Fitting a Nanobody to an Encephalitozoon Leucine-Rich Repeat Protein

A binding site that mixes exposed aromatic rings with charged side chains poses a double problem. The binder must cover the nonpolar surface while leaving each nearby charge either a partner or access to water. Here such a site lies across the helices and loops of a leucine-rich repeat domain-containing protein from Encephalitozoon, and the binder is a 124-residue nanobody. All structures and binding effects below are computed predictions, and none comes from experiment.

Target sequence: MRLGTGVIGAMWIIDTVFSLRGREKYVCLNYSGRRERNVPREVFESIMRGEKIIELDISRNNIDRLPPYFEKLSFVKVLDASNNELKYISDSILGLASLEKLNLNNNNLLYLPKEITLLEHLEELSVRNNQLRMLPEEIHNMDSLVRLDLGNNELAALPFGIGALDNLRILNLEGNLFNTLPLILGYLENLEKIIFTKNKRLRKIPRKLIEILADSKSLVLLDLRGNNRLREESSGDNVGWKELKNILGNKVKLSQEEEN

Starting nanobody: QVQLQESGGGLVQPGGSLRLSCAASGFTLSNYFISWVRQAPEKGLEWVSTIKGKSGRTYYKDSVKGRFTVSRDNAKNTLYLQMNSLKPEDAAQYYCARPDFGSEDFEDLNFDLRGQGTQVTVSS

Structure prediction before any mutation:
């Protein structure tokens, strides 16, 4: 005996249990593109019905805060809150104890609260197109992080603790304000891809960093395209882009504009 | 209270060995990078080695590679520096230290926590 309802192209999915045994009511909710100023009340209503939300998409709305009942979303693994008007993340985010993927792209965030570093299962964090100037020093707690996308922010430095992220494979720092390629990147032992495109102030590439990266067994890409201020010739403790290409070979990408 | 305490220094002959200890209290050593640094009389502070957070990977100044070994006992929350084949130039006050979160490299000498040190003397 099976009861089921579904909505084709659905905003949500209800999986109704076989008559043999009750199953948890797990749902994936999509309320993207509603131009709502608040998280849709249907999310709260789902919680009140005892439904376990696994994935929640509230992207492309006009939401400026996450409500306190988010602390009850303990089963959510994927939250997409991108393309909203969030200026801060409340500590109710701590209630998302199962969270594996968090998308905060295209908001108005000035900082990430240190509480986000307590999300023990978080594997992917995307915070592109915000106004971040720094990361929490406690980032060293984020042991599960595999992908970190910080593109198009206002970062000029990384906290030293980022070097402890031993599972990090992909780090995207496109379109930030770095004037030096951060030496701490050399201590991310499993890092596979460093996207560092369009850092228009970038002038300095530490020789020590490049020596470390040349010995890396995991690095497959250092993308430096769109960095017009890189010097052609090495100088002291910094390498120029010609020597960089000689050392890293196919692992490094440089734009034709840097060749001119 | 957050603290680092060094011990195990002493007098040795050239070619001898010493094992330094660094006991941590108030925090878990394996969550941080911890460095050994040293200071000889009338000289600046010099980086010697670092052990990385949970992975435990170790890094050494070139002049001590092959002679010095960093290790860690997580159950005792204690870091060790085994120093072999000691040379007169290794004589110094040795400190264990936790790099400041604003540091850019292990070799930076900016620390948010450092012990009082232990003296290593090398003389024939």
């Amino acid at each position: 005996m099976r009861l089921g309802t579904g909505v084709i192209g659905a905003m949500w999915i209800i999986d109704t249990v076989f008559s043999l045994r009750g199953r948890e009511k797990y749902v994936c909710l999509n309320y993207s593109g509603r131009r709502e100023r608040n998280v849709p009340r249907e999310v709260f209503e789902s919680i009140m019905r005892g439904e376990k939300i696994i994935e929640l998409d509230i992207s492309r709305n006009n939401i400026d805060r996450l409500p306190p009942y988010f602390e009850k979303l303990s089963f959510v693994k994927v939250l997409d809150a991108s393309n909203n008007e969030l200026k801060y993340i409340s500590d109710s985010i701590l209630g998302l104890a199962s969270l594996e993927k968090l998308n905060l792209n295209n908001n108005n965030l000035l900082y990430l609260p240190k509480e986000i570093t307590l999300l023990e299962h978080l594997e992917e964090l995307s915070v592109r197109n915000n106004q971040l100037r720094m990361l929490p020093e406690e980032i060293h707690n984020m042991d599960s992080l595999v992908r970190l996308d910080l593109g198009n922010n206002e970062l000029a430095a990384l906290p030293f603790g980022i070097g402890a992220l031993d599972n990090l494979r992909i780090l995207n720092l496109e379109g930030n304000l770095f004037n030096t390629l951060p030496l701490i990147l050399g201590y991310l032992e499993n890092l596979e891809k460093i996207i560092f495109t369009k850092n228009k102030r970038l002038r300095k590439i530490p020789r020590k960093l490049i020596e470390i990266l040349a010995d890396s067994k995991s690095l497959v890409l250092l993308d430096l395209r769109g960095n017009n201020r890189l010097r052609e010739e090495s100088s002291g403790d910094n390498v120029g882009w010609k020597e960089l290409k000689n050392i890293l070979g196919n692992k490094v990408k440089l734009s034709q504009e840097e060749e001119n | 209270q957050v603290q680092l305490q060094e011990s195990g220094g002493g007098l040795v002959q050239p070619g001898g060995s010493l094992r330094l200890s660094c006991a941590a209290s108030g925090f878990t050593l394996s969550n941080y990078f911890i460095s050994w640094v040293r200071q000889a009389p009338e000289k600046g502070l010099e980086w010697v080695s670092t052990i990385k957070g949970k992975s435990g990977r170790t890094y050494y100044k070139d002049s001590v590679k092959g002679r010095f070994t960093v290790s860690r006992d997580n159950a005792k929350n204690t870091l060790y520096l085994q120093m072999n084949s000691l040379k007169p130039e290794d004589a110094a006050q040795y400190y264990c230290a936790r790099p400041d979160f604003g540091s850019e490299d292990f070799e930076d000498l900016n620390f948010d926590l450092r012990g009082q040190g232990t003296q290593v003397t090398v003389s024939s």

Numbering runs sequentially along each chain and follows no antibody scheme. Every residue mentioned with a number above 124 belongs to the target, and the rest belong to the nanobody. Each mutant is compared with the parent sequence, meaning the best design up to that point.

1. D105R reverses a charge in CDR3, where the aspartate rests against target L183, hydrogen-bonds to Y187 and forms a salt bridge with K208. In silico, the mutant's affinity declines relative to the parent sequence. No reliable bound structure emerges, plausibly because arginine sets a positive charge against the target's lysine. D105 stays.

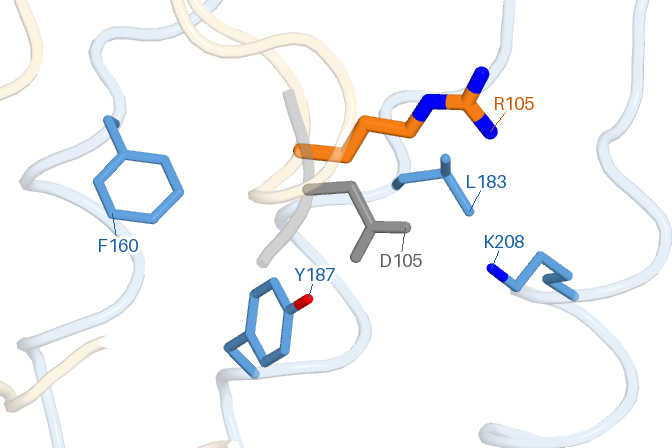
D105R is shown with the old side chain in gray, the new one in orange, and target F160, L183, Y187 and K208 in blue. Only one of the repeated predictions is pictured each time, with dashes for its possible hydrogen bonds; only those that persist from model to model count as bonds in the text.

2. P99A replaces a CDR3 proline that lies against target F160. Predicted binding after the swap is worse than that of the parent sequence. The mutant cannot be placed on the target with confidence. Proline, which is retained, may supply both nonpolar contact and a useful restraint on the loop.

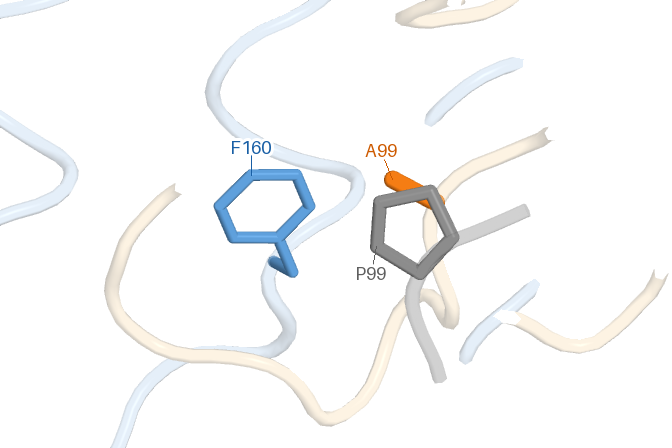
P99A is shown beside target F160.

3. Y32L and S103L put leucines in place of a CDR1 tyrosine touching target H140 and a CDR3 serine touching F160. The computed verdict is weakened binding, and the pair is dropped. The bound arrangement is uncertain, and neither swap can be blamed separately.

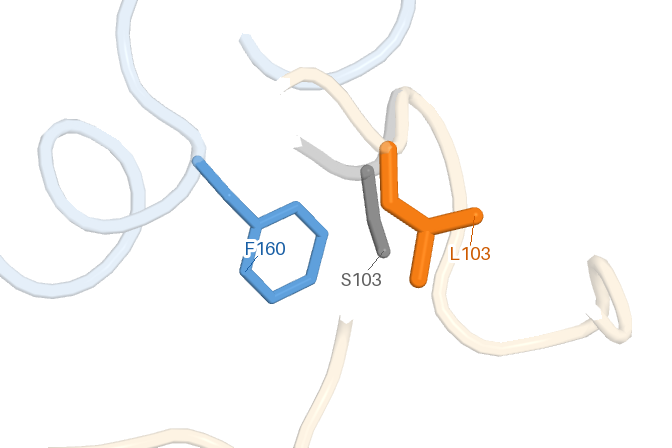
S103L is shown with target F160.

4. N31K and S103A change a CDR1 asparagine that grazes target H140 and the serine against F160. Modelled affinity improves greatly, and this mutant becomes the parent sequence. K31 brushes H140, N141 and A164, while A103 keeps the F160 contact. A methyl group may suit that ring better than a hydroxyl-bearing side chain does, but the gain belongs to the pair.

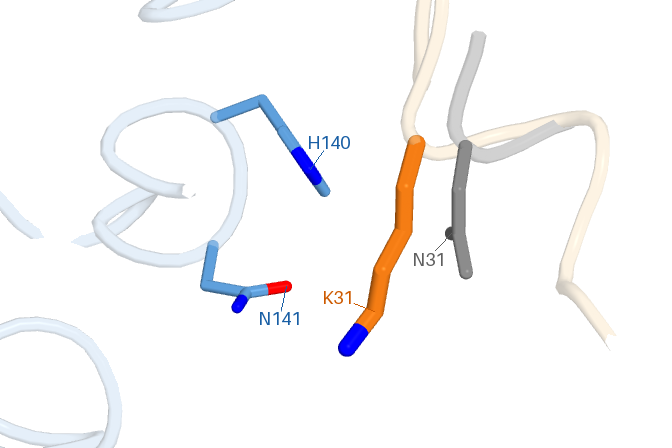
N31K is shown with target H140 and N141.

5. Y32R replaces the tyrosine, which now hydrogen-bonds to target H140 as well as lying against it. Binding is predicted to be on par with that of the parent sequence, which is kept. Arginine touches H140 without the hydrogen bond, so its flat guanidinium group may stand in for the ring.

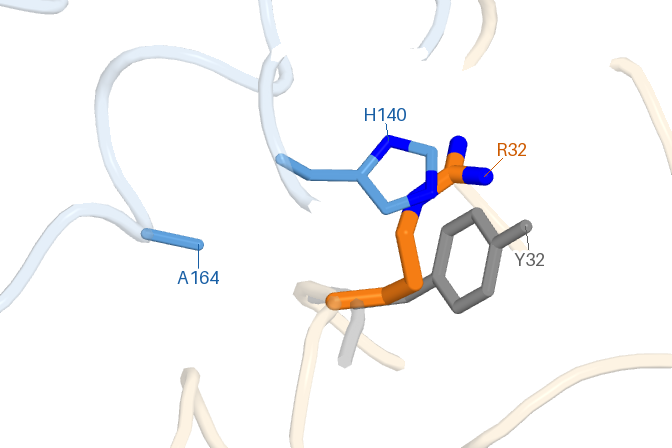
Y32R is shown next to target H140.

6. A103I enlarges the side chain facing target F160. The prediction is weakened binding, so alanine stays. Isoleucine still meets F160, and binder R57 and Y59 gain polar links to E189. However, Y32 loses its hydrogen bond to H140, and F33 loses contact with I184 and Y187. The branched side chain probably shifts how the nanobody sits.

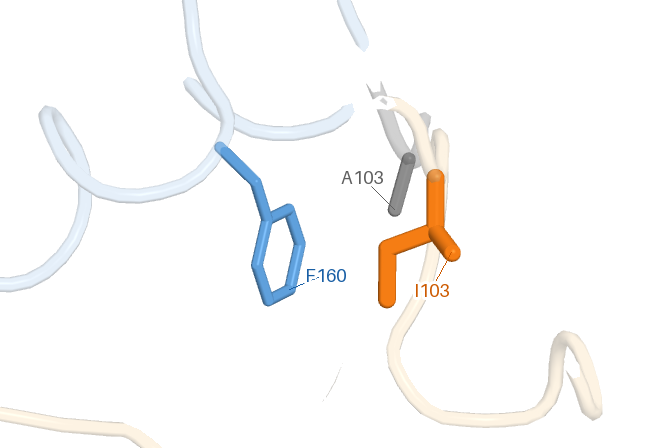
A103I is shown beside target F160.

7. K31A trims the lysine that lightly touches target H140, N141 and A164. In silico, affinity is about level with that of the parent sequence, and K31 remains. Alanine still skims H140 and A164. The lysine's charge thus seems dispensable here, which hints, without proving it, that S103A mattered more in mutant 4.

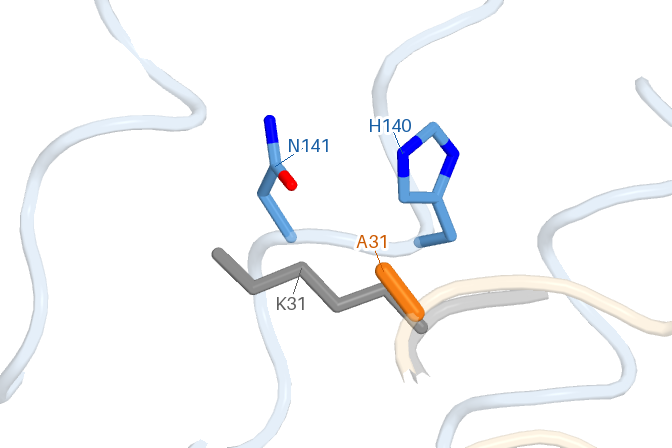
K31A is shown with target H140 and N141.

8. E104Y replaces a CDR3 glutamate that makes only glancing contact with target F160, L183 and I184. Predicted binding is far worse than that of the parent sequence, and the swap is discarded. No dependable complex is obtained, and the glutamate's sparse contacts do not explain so large a loss.

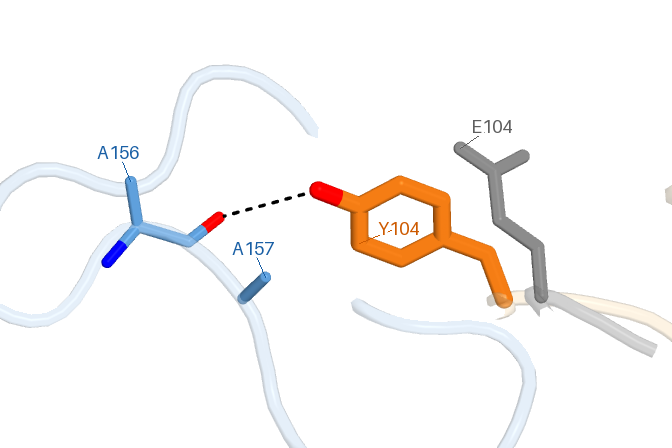
E104Y is shown with target A156 and A157.

9. F101S removes a CDR3 ring that lies against target E137 and P159, at a position whose backbone hydrogen-bonds to the backbone of F160. The computed verdict is improved binding, and S101 joins the parent sequence. Serine keeps the backbone bond and the E137 contact but gives up P159. A small polar group may be a better neighbour for the target's carboxylate.

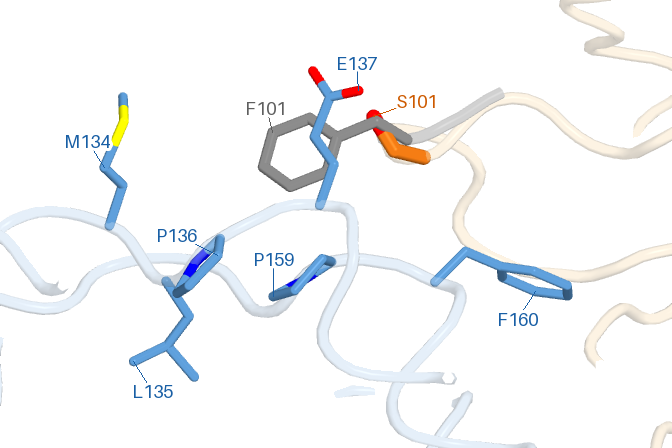
F101S is shown among target M134, L135, P136, E137, P159 and F160.

10. A103E introduces a charge where alanine meets target F160. Modelled affinity falls far below that of the parent sequence, which stands. The glutamate finds no stable partner, K31 loses a salt bridge to D143, and D105 no longer rests against Y187. A carboxylate is probably too costly to strip of water beside this nonpolar surface, and it may also be too large.

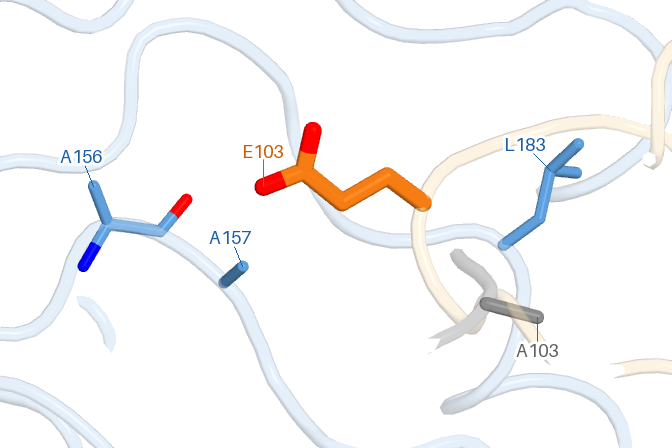
A103E is shown with target A156, A157 and L183, with the old binder superimposed on the new pose.

11. Y32K replaces the tyrosine that contacts and hydrogen-bonds to target H140. Binding is expected to be worse than that of the parent sequence, so Y32 is kept. Lysine touches H140 without the bond, and K54 gains contact with D143, but the K31–D143 salt bridge and the F33–Y187 contact disappear. Since arginine was tolerated in an earlier parent, the missing flat group is a likelier cause than the added charge.

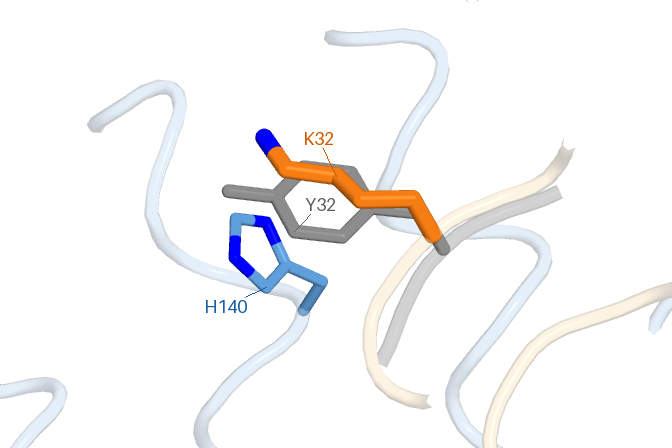
Y32K is shown beside target H140.

12. D105S shortens the aspartate that touches target L183 and Y187, hydrogen-bonds to Y187 and pairs with K208. The prediction is weakened binding, and the aspartate stays. Serine holds only the L183 contact, while binder F33, Y59 and F106 each give up some packing. Together with D105R, this suggests that the carboxylate itself is valuable.

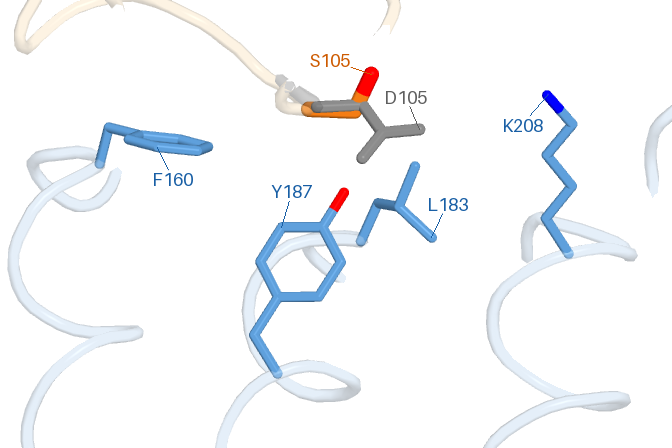
D105S is shown with target F160, L183, Y187 and K208.

13. F106V shrinks a CDR3 side chain that spans target F160 and Y187. In silico, affinity improves over the parent sequence, and V106 is carried forward. Valine keeps only Y187, and the K31–D143 salt bridge and the F33–I184 and D105–Y187 packing are also lost. These contacts do not explain the gain, though a smaller group might ease crowding.

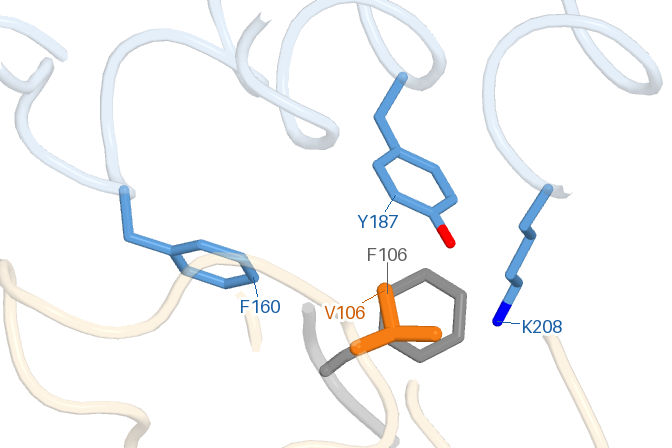
F106V is shown with target F160, Y187 and K208.

14. S55Y enlarges a CDR2 serine that hydrogen-bonds to target E189 and, through its backbone, to D166. Predicted binding roughly matches that of the parent sequence, so S55 remains. Tyrosine keeps the backbone bond, lies against D166 and N167, and hydrogen-bonds to N167, while K31 and F33 find additional partners. Losing the links from positions 52 and 55 to E189, and from K31 to H140, may offset those gains.

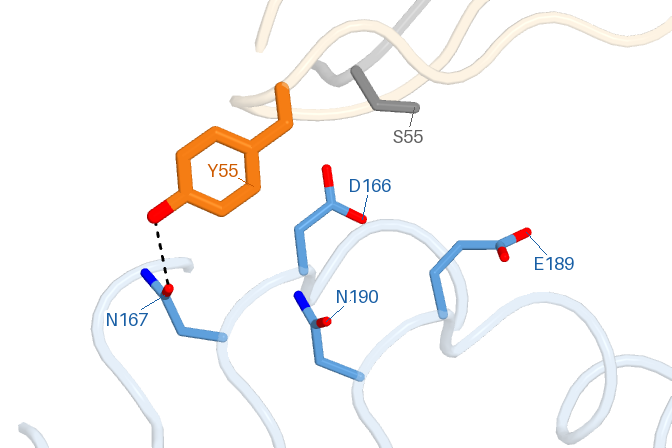
S55Y is shown among target D166, N167, E189 and N190.

15. F33S removes the CDR1 ring covering target F160, G163 and A164, while D105E lengthens the acid that engages L183, Y187 and K208. The computed verdict is greatly weakened binding, and neither swap is kept. No trustworthy pose results. Lost nonpolar cover, a displaced carboxylate or both could be responsible.

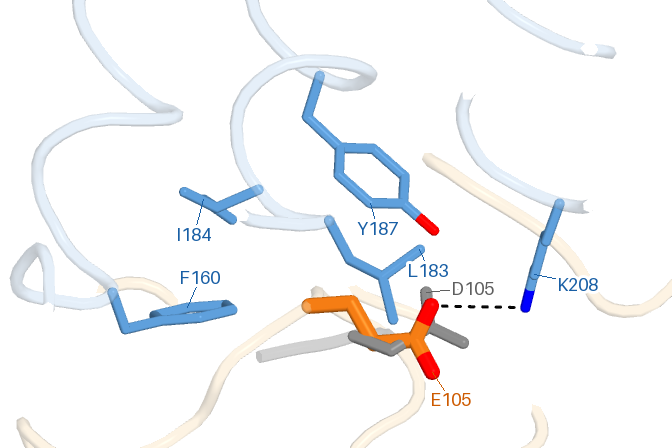
D105E is shown with target F160, L183, I184, Y187 and K208.

16. K31E and P99F replace the lysine, now touching target H140 and hydrogen-bonded to N141, and the proline against F160. Modelled affinity declines sharply, leaving the parent sequence in place. E31 makes a backbone hydrogen bond to H140 and F99 still meets F160, while contacts with E189 shift from K52 and S55 toward R57 and Y59. An acid near target D143 or a bulky ring in CDR3 might unseat the binder, but their effects are not separated.

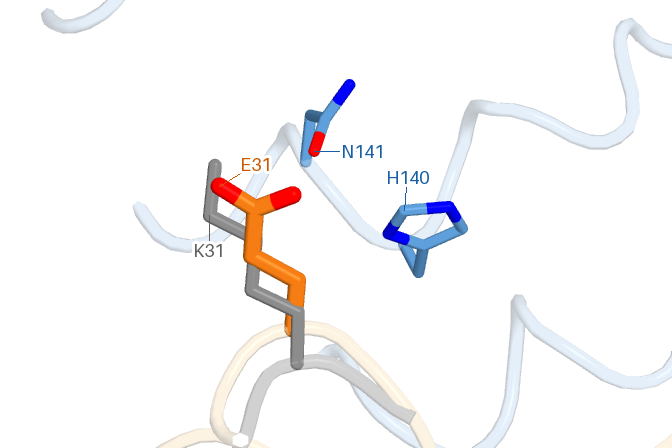
K31E is shown with target H140 and N141.

17. F33Y and K52Y alter the ring over target F160, G163 and A164 and a CDR2 lysine that pairs with D166 and E189 and hydrogen-bonds to the backbone of G163 and Y187. Binding after these swaps is predicted to be far worse than that of the parent sequence, and both are dropped. Y33 loses A164. Y52 touches G163, A164 and Y187 and bonds to the backbone of the first two, but it cannot form salt bridges. The lost charge is a plausible cause, despite a new R57–E189 pairing, though Y33 may also contribute.

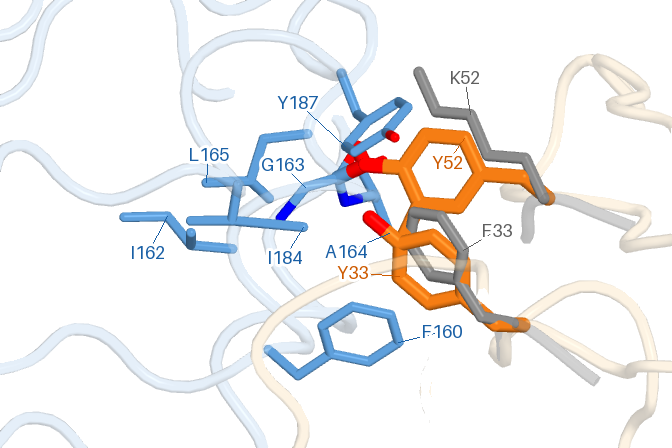
K52Y and F33Y are shown with target F160, G163, A164, I184, Y187 and their neighbours.

The best design overall is mutant 13, which carries N31K, F101S, S103A and F106V. Its predicted binding is far better than that of the starting nanobody, and its interface is modelled with confidence.

Final nanobody: QVQLQESGGGLVQPGGSLRLSCAASGFTLSKYFISWVRQAPEKGLEWVSTIKGKSGRTYYKDSVKGRFTVSRDNAKNTLYLQMNSLKPEDAAQYYCARPDSGAEDVEDLNFDLRGQGTQVTVSS

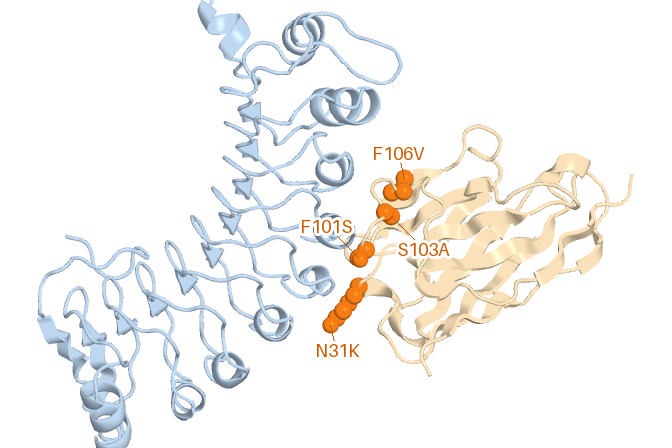
The whole final complex is shown with the target in pale blue, the nanobody in pale orange, and the side chains that differ from the start as orange spheres.

Against this target, the predictions favor compact nonpolar cover for F160 and Y187. Binder F33, P99 and A103 meet the first ring, and Y59 and V106 meet the second. More bulk is no sure advantage in CDR3, where alanine is preferred to isoleucine at 103, valine to phenylalanine at 106, and serine to phenylalanine at 101. In the final model that serine also hydrogen-bonds to target E137.

Around this core, the predictions favor complementary charges, most clearly an aspartate at 105 facing target K208 and Y187. K52 pairs with D166 and E189, K54 with D143, and E107 with K208, although no single swap tests these. A flat side chain at 32 appears to suit H140, while positions 31 and 55 allow some variation. The changes to avoid are removing the acid at 105, adding bulk or charge at 103, giving up the proline at 99, and placing lysine at 32 or tyrosine at 104. F33 and K52 are best left alone, with the caution that both were changed only in double mutants.